# Tuning a nanobody against a bacterial TIGR00153 family protein

The nanobody covered a mostly helical surface of a bacterial TIGR00153 family protein, where a cluster of acidic side chains lay beside a largely hydrophobic patch.

Target sequence: MTLRRILKTRTGIEKEIENFLNQVSQSGLIFNQGITTFFESNGDKFERLLQQMIDTEHRADRLRRSIEDHLYRKTLIPESRGDVLRMIETMDSLLGKFKGAMYQLYIEKPAIPQSLAAGVKSLSDNVVNSVEALTLSVRAYFTDINKVADHLHKVSFWEKEADVVSTQLQLEIFNNEQFELSQKMQLRDIIRRIEDISNQAEDVADSLSIYVIKRSL

Starting nanobody: DVQLVESGGGLVQPGGSLRLSCAASGFTINRYRMGWFRQAPGKEREFIGAILRRSDTTFYAVSEKGRFTISRDNSKNTLYLQMNSLRPEDTAVYYCAALRILLGTAAEADYWGQGTLVTVSS

Here is the predicted structure of the unmutated complex.
């Protein structure tokens, strides 16, 4: 029995996977709103968004554990089970990275000049777009494997765009004569942490490519 | 400005070993997924395996069954393919490639080498 056929006859598992992927997508949207809210200097709204991110992570973690349990009890193909579990685990780690970046902003309360706001929002958009392309790739893996490659190209595109914006921001930060070196290092660390989410999305995309090749053999 | 140059091909006896090199210039190989392919006479180009861009994690086509090992040396900007227990059916032109995504088709590679011939014959 093929992976697709097993998942379709187990509608509870298919729905849980879709719900899990919805949590990953939601974390990206919350992150974009968090970045915008940070530059609006609305601390109460930022804390509410951070709480929403925490709640989203808890829901995703419960769904991951339930999916894990169902796959161990219900699937007949151990290798496909391992691939799906690894995929879910690495997707969950991306959600954790969105949360970690928001926590960093909450804890450090960095003084980021408004002159950088458009660049940081653009970086956030590109990073979120890379993760959303990845979620579409994962959906395609289960529903229409022939479309996975198209979505993987989009992950790569958005990661490259994120890298460009990150480099531009870092140049602007280090060319600013008004910043102390410690401020430059703090701001660079924040920028690289946000950018790293798209690097991780591309690493997960590489793993997904391997799973696609294995299924097509 | 980008170039991949394979070397180390040649004639080898069945059961023998050979190490291919792929020297890159114009870019840094650890920023790309790097792959090895081969093309036997009259056959389509076949994916052998790849190494990921930020780690030493490798992936191989099932047909290789542990005979081939991909590695890289970032200080020399060079990709390697160690081939052991060679068989006559391994006779082919071997290519390295910089891959845009890991799916490993010719349409998905940004750069290709010129190839190096490996002949396995008694």
């Amino acid at each position: 029995m093929t992976l697709r056929r097993i998942l379709k006859t187990r509608t509870g598992i298919e729905k849980e996977i879709e719900n899990f992927l919805n949590q990953v997508s939601q974390s990206g949207l919350i992150f974009n709103q968090g970045i915008t809210t940070f530059f609006e200097s609305n601390g109460d709204k930022f804390e509410r968004l951070l709480q929403q991110m925490i709640d989203t992570e808890h829901r995703a973690d419960r769904l991951r554990r339930s999916i894990e349990d169902h796959l161990y009890r219900k699937t007949l193909i151990p290798e496909s089970r391992g691939d799906v579990l690894r995929m879910i685990e690495t997707m969950d780690s991306l959600l954790g990275k969105f949360k970690g970046a928001m926590y960093q902003l909450y804890i450090e309360k960095p003084a980021i000049p408004q002159s950088l706001a458009a660049g940081v929002k653009s970086l956030s958009d590109n990073v979120v777009n890379s993760v959303e392309a990845l979620t579409l790739s994962v959906r395609a893996y289960f529903t229409d494997i022939n479309k996975v490659a198209d979505h993987l190209h989009k992950v790569s595109f958005w990661e490259k765009e994120a890298d460009v914006v990150s480099t531009q921001l870092q140049l602007e930060i280090f060319n600013n004569e008004q910043f102390e070196l410690s401020q430059k290092m703090q701001l660079r660390d924040i920028i690289r942490r946000i950018e790293d989410i798209s690097n991780q999305a591309e690493d997960v995309a590489d793993s997904l490519s391997i799973y696609v090749i294995k299924r097509s053999l | 400005d980008v170039q991949l140059v394979e070397s180390g091909g040649g004639l080898v006896q069945p059961g023998g070993s050979l190490r291919l090199s792929c020297a890159a210039s114009g870019f840094t190989i650890n920023r790309y997924r790097m792959g090895w392919f081969r093309q036997a006479p009259g056959k389509e180009r076949e994916f052998i395996g790849a190494i990921l861009r930020r780690s030493d994690t490798t992936f191989y086509a099932v047909s290789e069954k542990g005979r081939f090992t991909i590695s890289r040396d970032n200080s020399k900007n060079t990709l390697y393919l160690q081939m052991n227990s060679l068989r006559p059916e391994d006779t082919a032109v071997y290519y390295c490639a910089a891959l845009r995504i890991l799916l490993g088709t010719a349409a998905e590679a940004d750069y290709w080498g010129q190839g190096t011939l490996v002949t396995v014959s008694s």

All structures and outcomes here were predicted computationally, not measured by experiment. Numbering is sequential along each chain, not by an antibody scheme.

In the starting model, binder R33, R53 and R54 formed salt bridges with the target's acidic cluster of E202, D203 and D206. Binder F59, I101, L102 and L103 covered the patch around target A149, L152, I210, V212 and I213. Each mutant was built on and compared with the baseline, meaning the best design up to that point.

## 1. L103W and T105R

The CDR3 substitutions L103W and T105R were disfavored by the calculation. Binder L103 had nestled among target A149, L152, S209, V212 and I213, while T105 had no consistent partner. The mutant could not be placed reliably on the target, so neither the added bulk nor the added charge could be blamed.

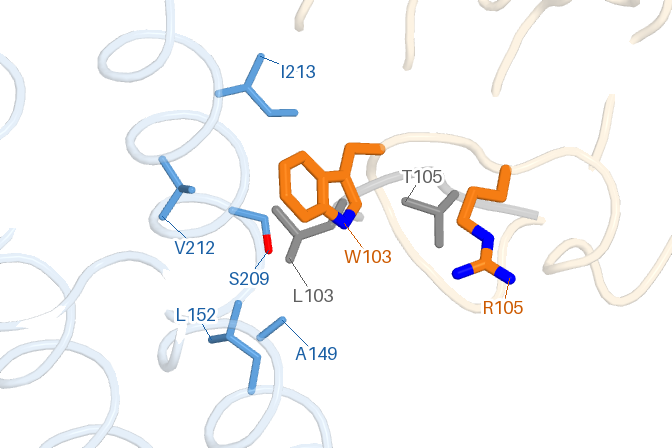
L103W and T105R, with old side chains in gray, new ones in orange, and target residues including A149, L152 and V212 in blue. These views use one predicted model apiece and draw its polar contacts as dashes; the discussion ignores those that don't recur across predictions.

## 2. R54H

With R54H in CDR2, computed binding went down. The arginine had rested against target N199 and formed a salt bridge with D203. Histidine is shorter and mostly neutral, so it probably gave up that pairing, although its position was uncertain.

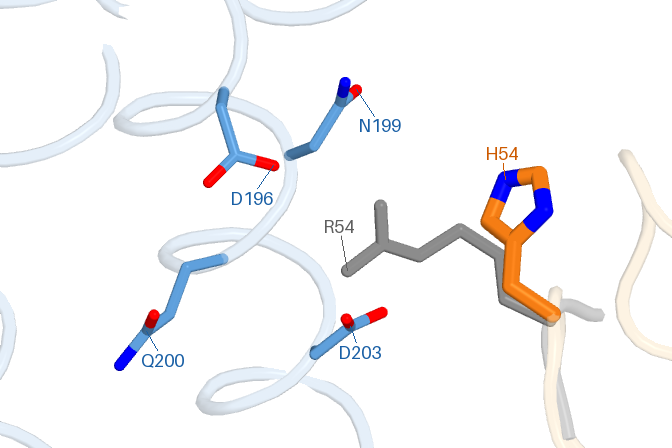
R54H with target D196, N199, Q200 and D203.

## 3. F59K

F59K, also in CDR2, was disfavored by the calculation. The phenylalanine ring had lain across target I210 and I213. No dependable model emerged, but a charged, flexible lysine would plausibly be a poor cover for two isoleucines.

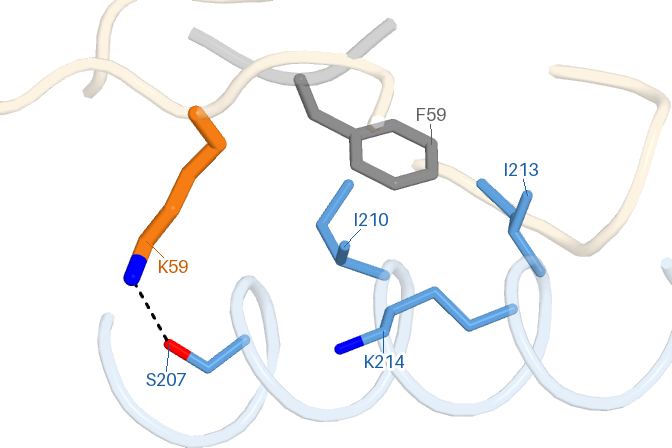
F59K with target S207, I210, I213 and K214.

## 4. L103W and E108D

Combining L103W with E108D in CDR3 lowered computed binding. Binder L103 had occupied the hydrophobic patch, and E108 had hydrogen-bonded to target H153. One side chain grew and the other shortened, and without a trustworthy structure their effects could not be separated.

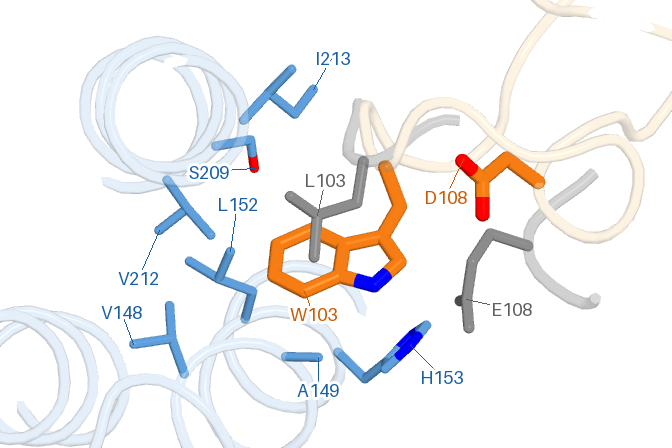
L103W and E108D with target residues including A149, L152, H153 and V212.

## 5. A106N

After the CDR3 substitution A106N, computed binding fell. The alanine had made no regular contact with the target, and the mutant's placement was unresolved. The contacts did not explain this result.

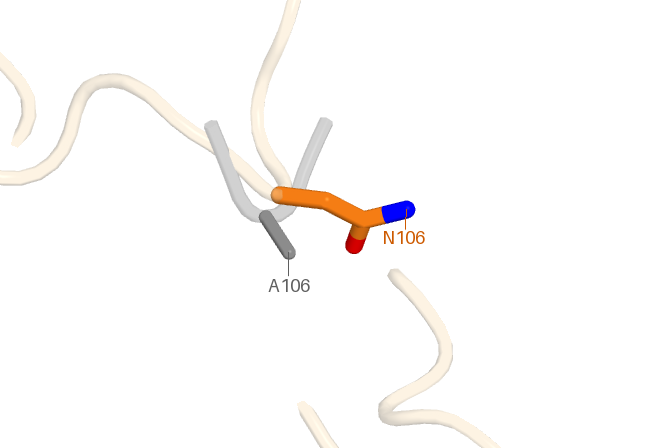
A106N, with no target residue near enough to be drawn.

## 6. R33K and R53Y

R33K in CDR1 and R53Y in CDR2 were together disfavored. Binder R33 had formed salt bridges with target E202 and D206, and R53 with E202 and D203. The new contacts could not be determined, but lysine's shorter reach or tyrosine's lack of charge may have disrupted this network.

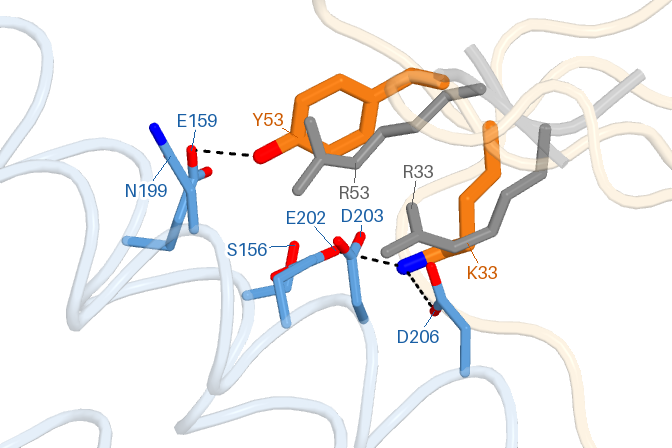
R33K and R53Y with target residues including E159, E202, D203 and D206.

## 7. L102I

L102I in CDR3 sent computed binding down. The leucine had fitted against target D206, S209 and I210. Isoleucine is similarly hydrophobic but branches nearer the backbone, which suggested that shape mattered here, though no reliable model was available to confirm it.

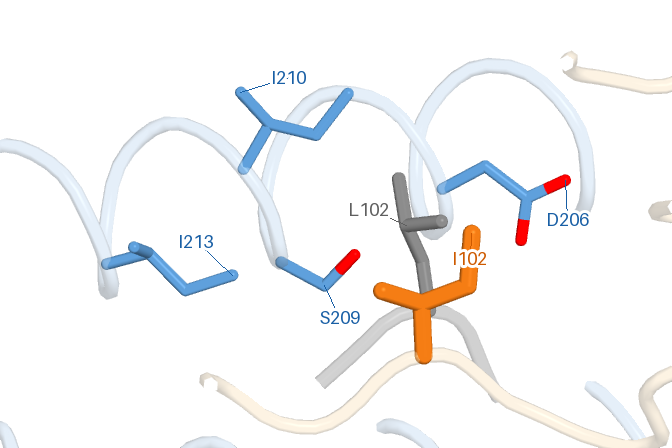
L102I with target D206, S209, I210 and I213.

## 8. R33G and R54Y

The mutant carrying R33G in CDR1 and R54Y in CDR2 was disfavored. Between them, these arginines had paired with target E202, D203 and D206. The mutant's binding mode was unclear, but losing two positive charges opposite an acidic cluster was a likely cause.

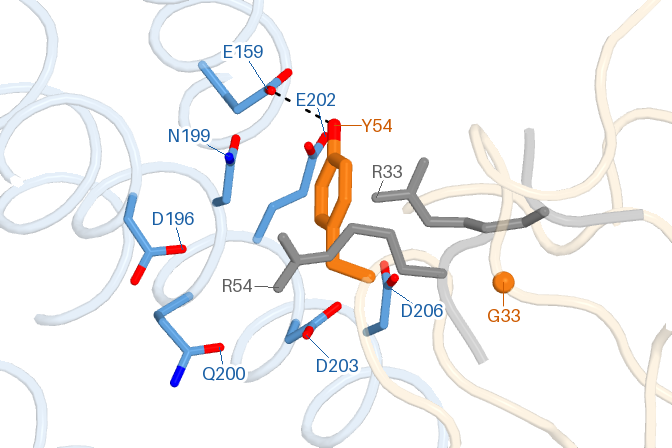
R33G and R54Y with target residues including N199, E202, D203 and D206.

## 9. L102I and L103F

When L102I was paired with L103F, computed binding dropped. These CDR3 leucines had spanned the target surface from A149 and L152 across to I210 and I213, and neither replacement could be located with confidence. Because L102I had already been disfavored alone, this said little about phenylalanine.

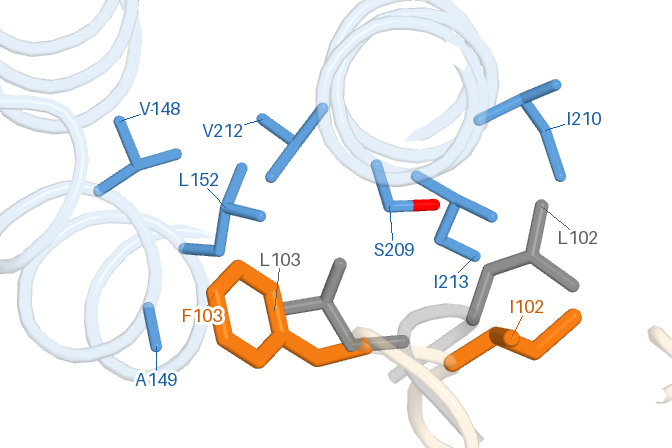
L102I and L103F with target residues including A149, L152, S209 and I210.

## 10. R31Y

In CDR1, R31Y was disfavored by the calculation. The arginine had only grazed target D163, and the mutant had no well-defined placement. Some attraction to the acidic surface may have been lost, but so faint a contact explained little.

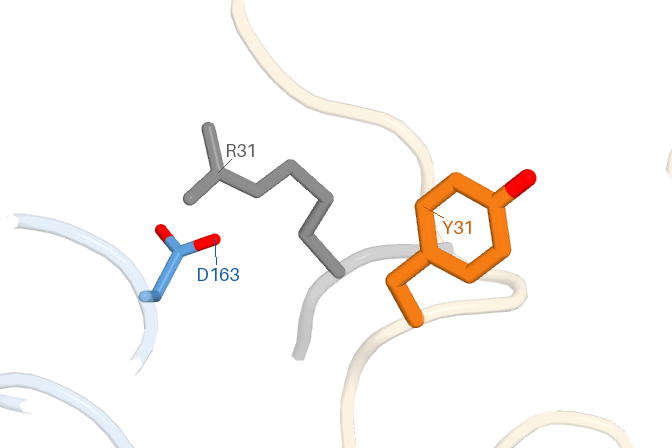
R31Y with target D163.

## 11. L103N

L103N in CDR3 reduced computed binding, leaving the starting nanobody as the baseline. The leucine's target neighbors had included the nonpolar A149, L152, V212 and I213. The new geometry was uncertain, but an amide there would probably shed water without enough hydrogen bonds in return.

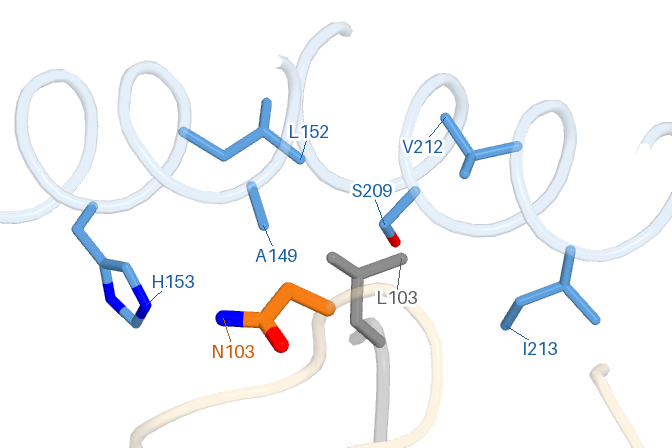
L103N with target residues including A149, L152, V212 and I213.

## 12. Y32N and E108D

With Y32N in CDR1 and E108D in CDR3, computed binding went up. Binder position 32 had no persistent target contact before or after, and the shorter D108 lost the hydrogen bond to target H153. Nearby, the backbone of binder L102 gained a hydrogen bond to target S209. L102 also lost contact with target D206, as did L103 with target L152 and S209.

CDR3 may have settled differently, but these mixed changes did not clearly explain the gain, and neither substitution could be credited alone. Both entered the baseline.

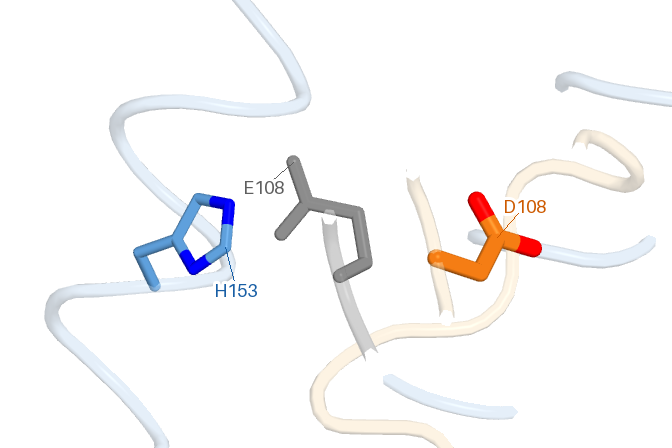
E108D with target H153.

## 13. R53K

R53K in CDR2 was favored by the calculation. In the current baseline, R53 had formed salt bridges with target E159 and E202 and leaned against E202. Lysine kept all of this, while binder R54 gained a salt bridge to E202. The smaller cation may have left its neighbor room to share that acid. R53K was carried forward.

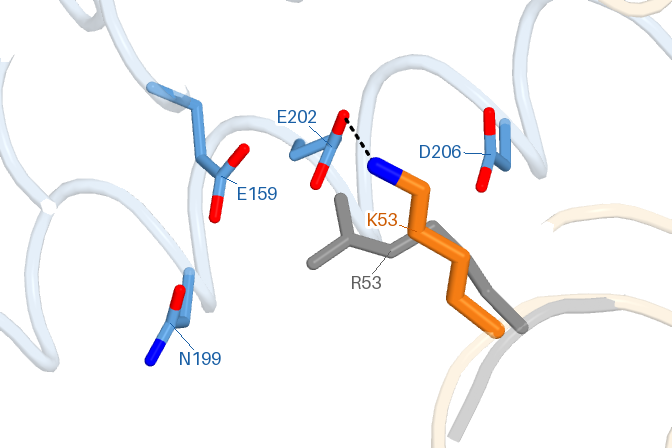
R53K with target E159, N199, E202 and D206.

## 14. L103W and T105R

On the updated baseline, L103W and T105R raised computed binding. Binder L103 had by then been packing against only target A149, whereas W103 reached V148, A149, L152, S209 and V212. R105 just brushed target A149 and H153, where T105 had made no lasting contact. Binder I101 also gained contact with A149, and D108 settled against H153 and hydrogen-bonded to it.

The large indole plausibly filled an underused patch, although its contribution was not isolated. The same pair had been disfavored in mutant 1, so its value apparently depended on the intervening substitutions. Both were kept.

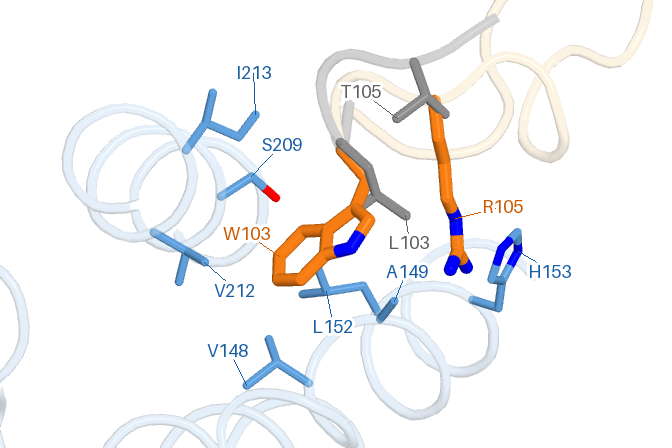
L103W and T105R with target residues including V148, A149, L152, H153 and V212.

## 15. I101E and W103L

With I101E and W103L in CDR3, computed binding went down sharply, and neither was kept. Binder I101 had contacted target A149, L152 and H153, but E101 retained only H153. Leucine at 103 kept most of tryptophan's partners, losing V148.

Elsewhere, binder K53 lost its salt bridge to target E159, and R33 and F59 lost packing against target E202 and K214, respectively. A new hydrogen bond from R33 to target S156 and renewed contact between L102 and target D206 did not compensate. Placing a carboxylate beside nonpolar surface was a likely cost, but removing the indole may also have contributed.

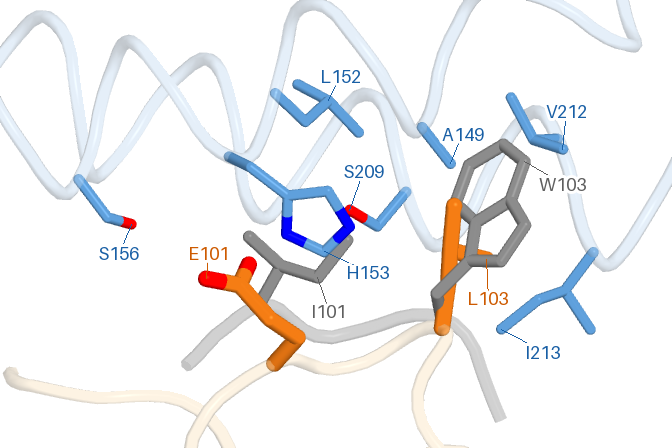
I101E and W103L with target residues including A149, L152, H153 and V212.

## The resulting design and what this target wants

The best design was mutant 14, carrying Y32N, R53K, L103W, T105R and E108D. The calculation strongly favored it over the start, and its interface was predicted with moderate confidence.

Final nanobody: DVQLVESGGGLVQPGGSLRLSCAASGFTINRNRMGWFRQAPGKEREFIGAILKRSDTTFYAVSEKGRFTISRDNSKNTLYLQMNSLRPEDTAVYYCAALRILWGRAADADYWGQGTLVTVSS

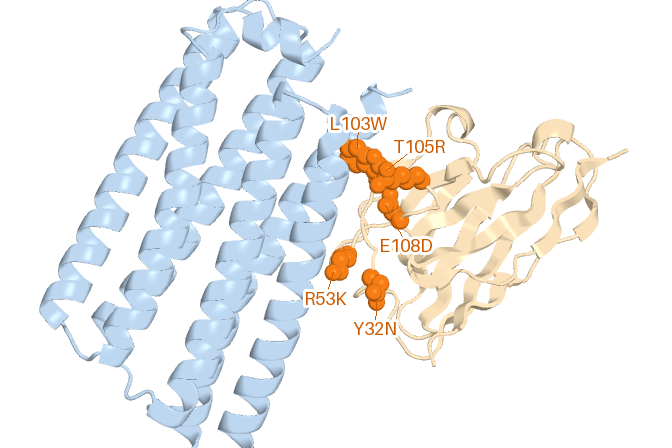
The final complex, with the target in pale blue, the binder in pale orange, and side chains that differ from the start as orange spheres.

The predictions favored positive side chains at binder positions 33, 53 and 54, facing target E159, E202, D203 and D206. Lysine suited position 53, while every mutant that replaced R33 or R54 was disfavored. Binder D108 and D110 added polar links to target H153 and K160, respectively.

Over the hydrophobic patch, the predictions favored nonpolar side chains: binder F59 and L102 against target I210 and I213, and binder I101 and W103 against target A149 and L152. Tryptophan was favored only alongside R105, once N32, K53 and D108 were present. By these calculations, the changes to avoid were removing positive charge opposite the acidic cluster, altering the branching at 102, and putting polar or charged side chains at 59, 103 and probably 101.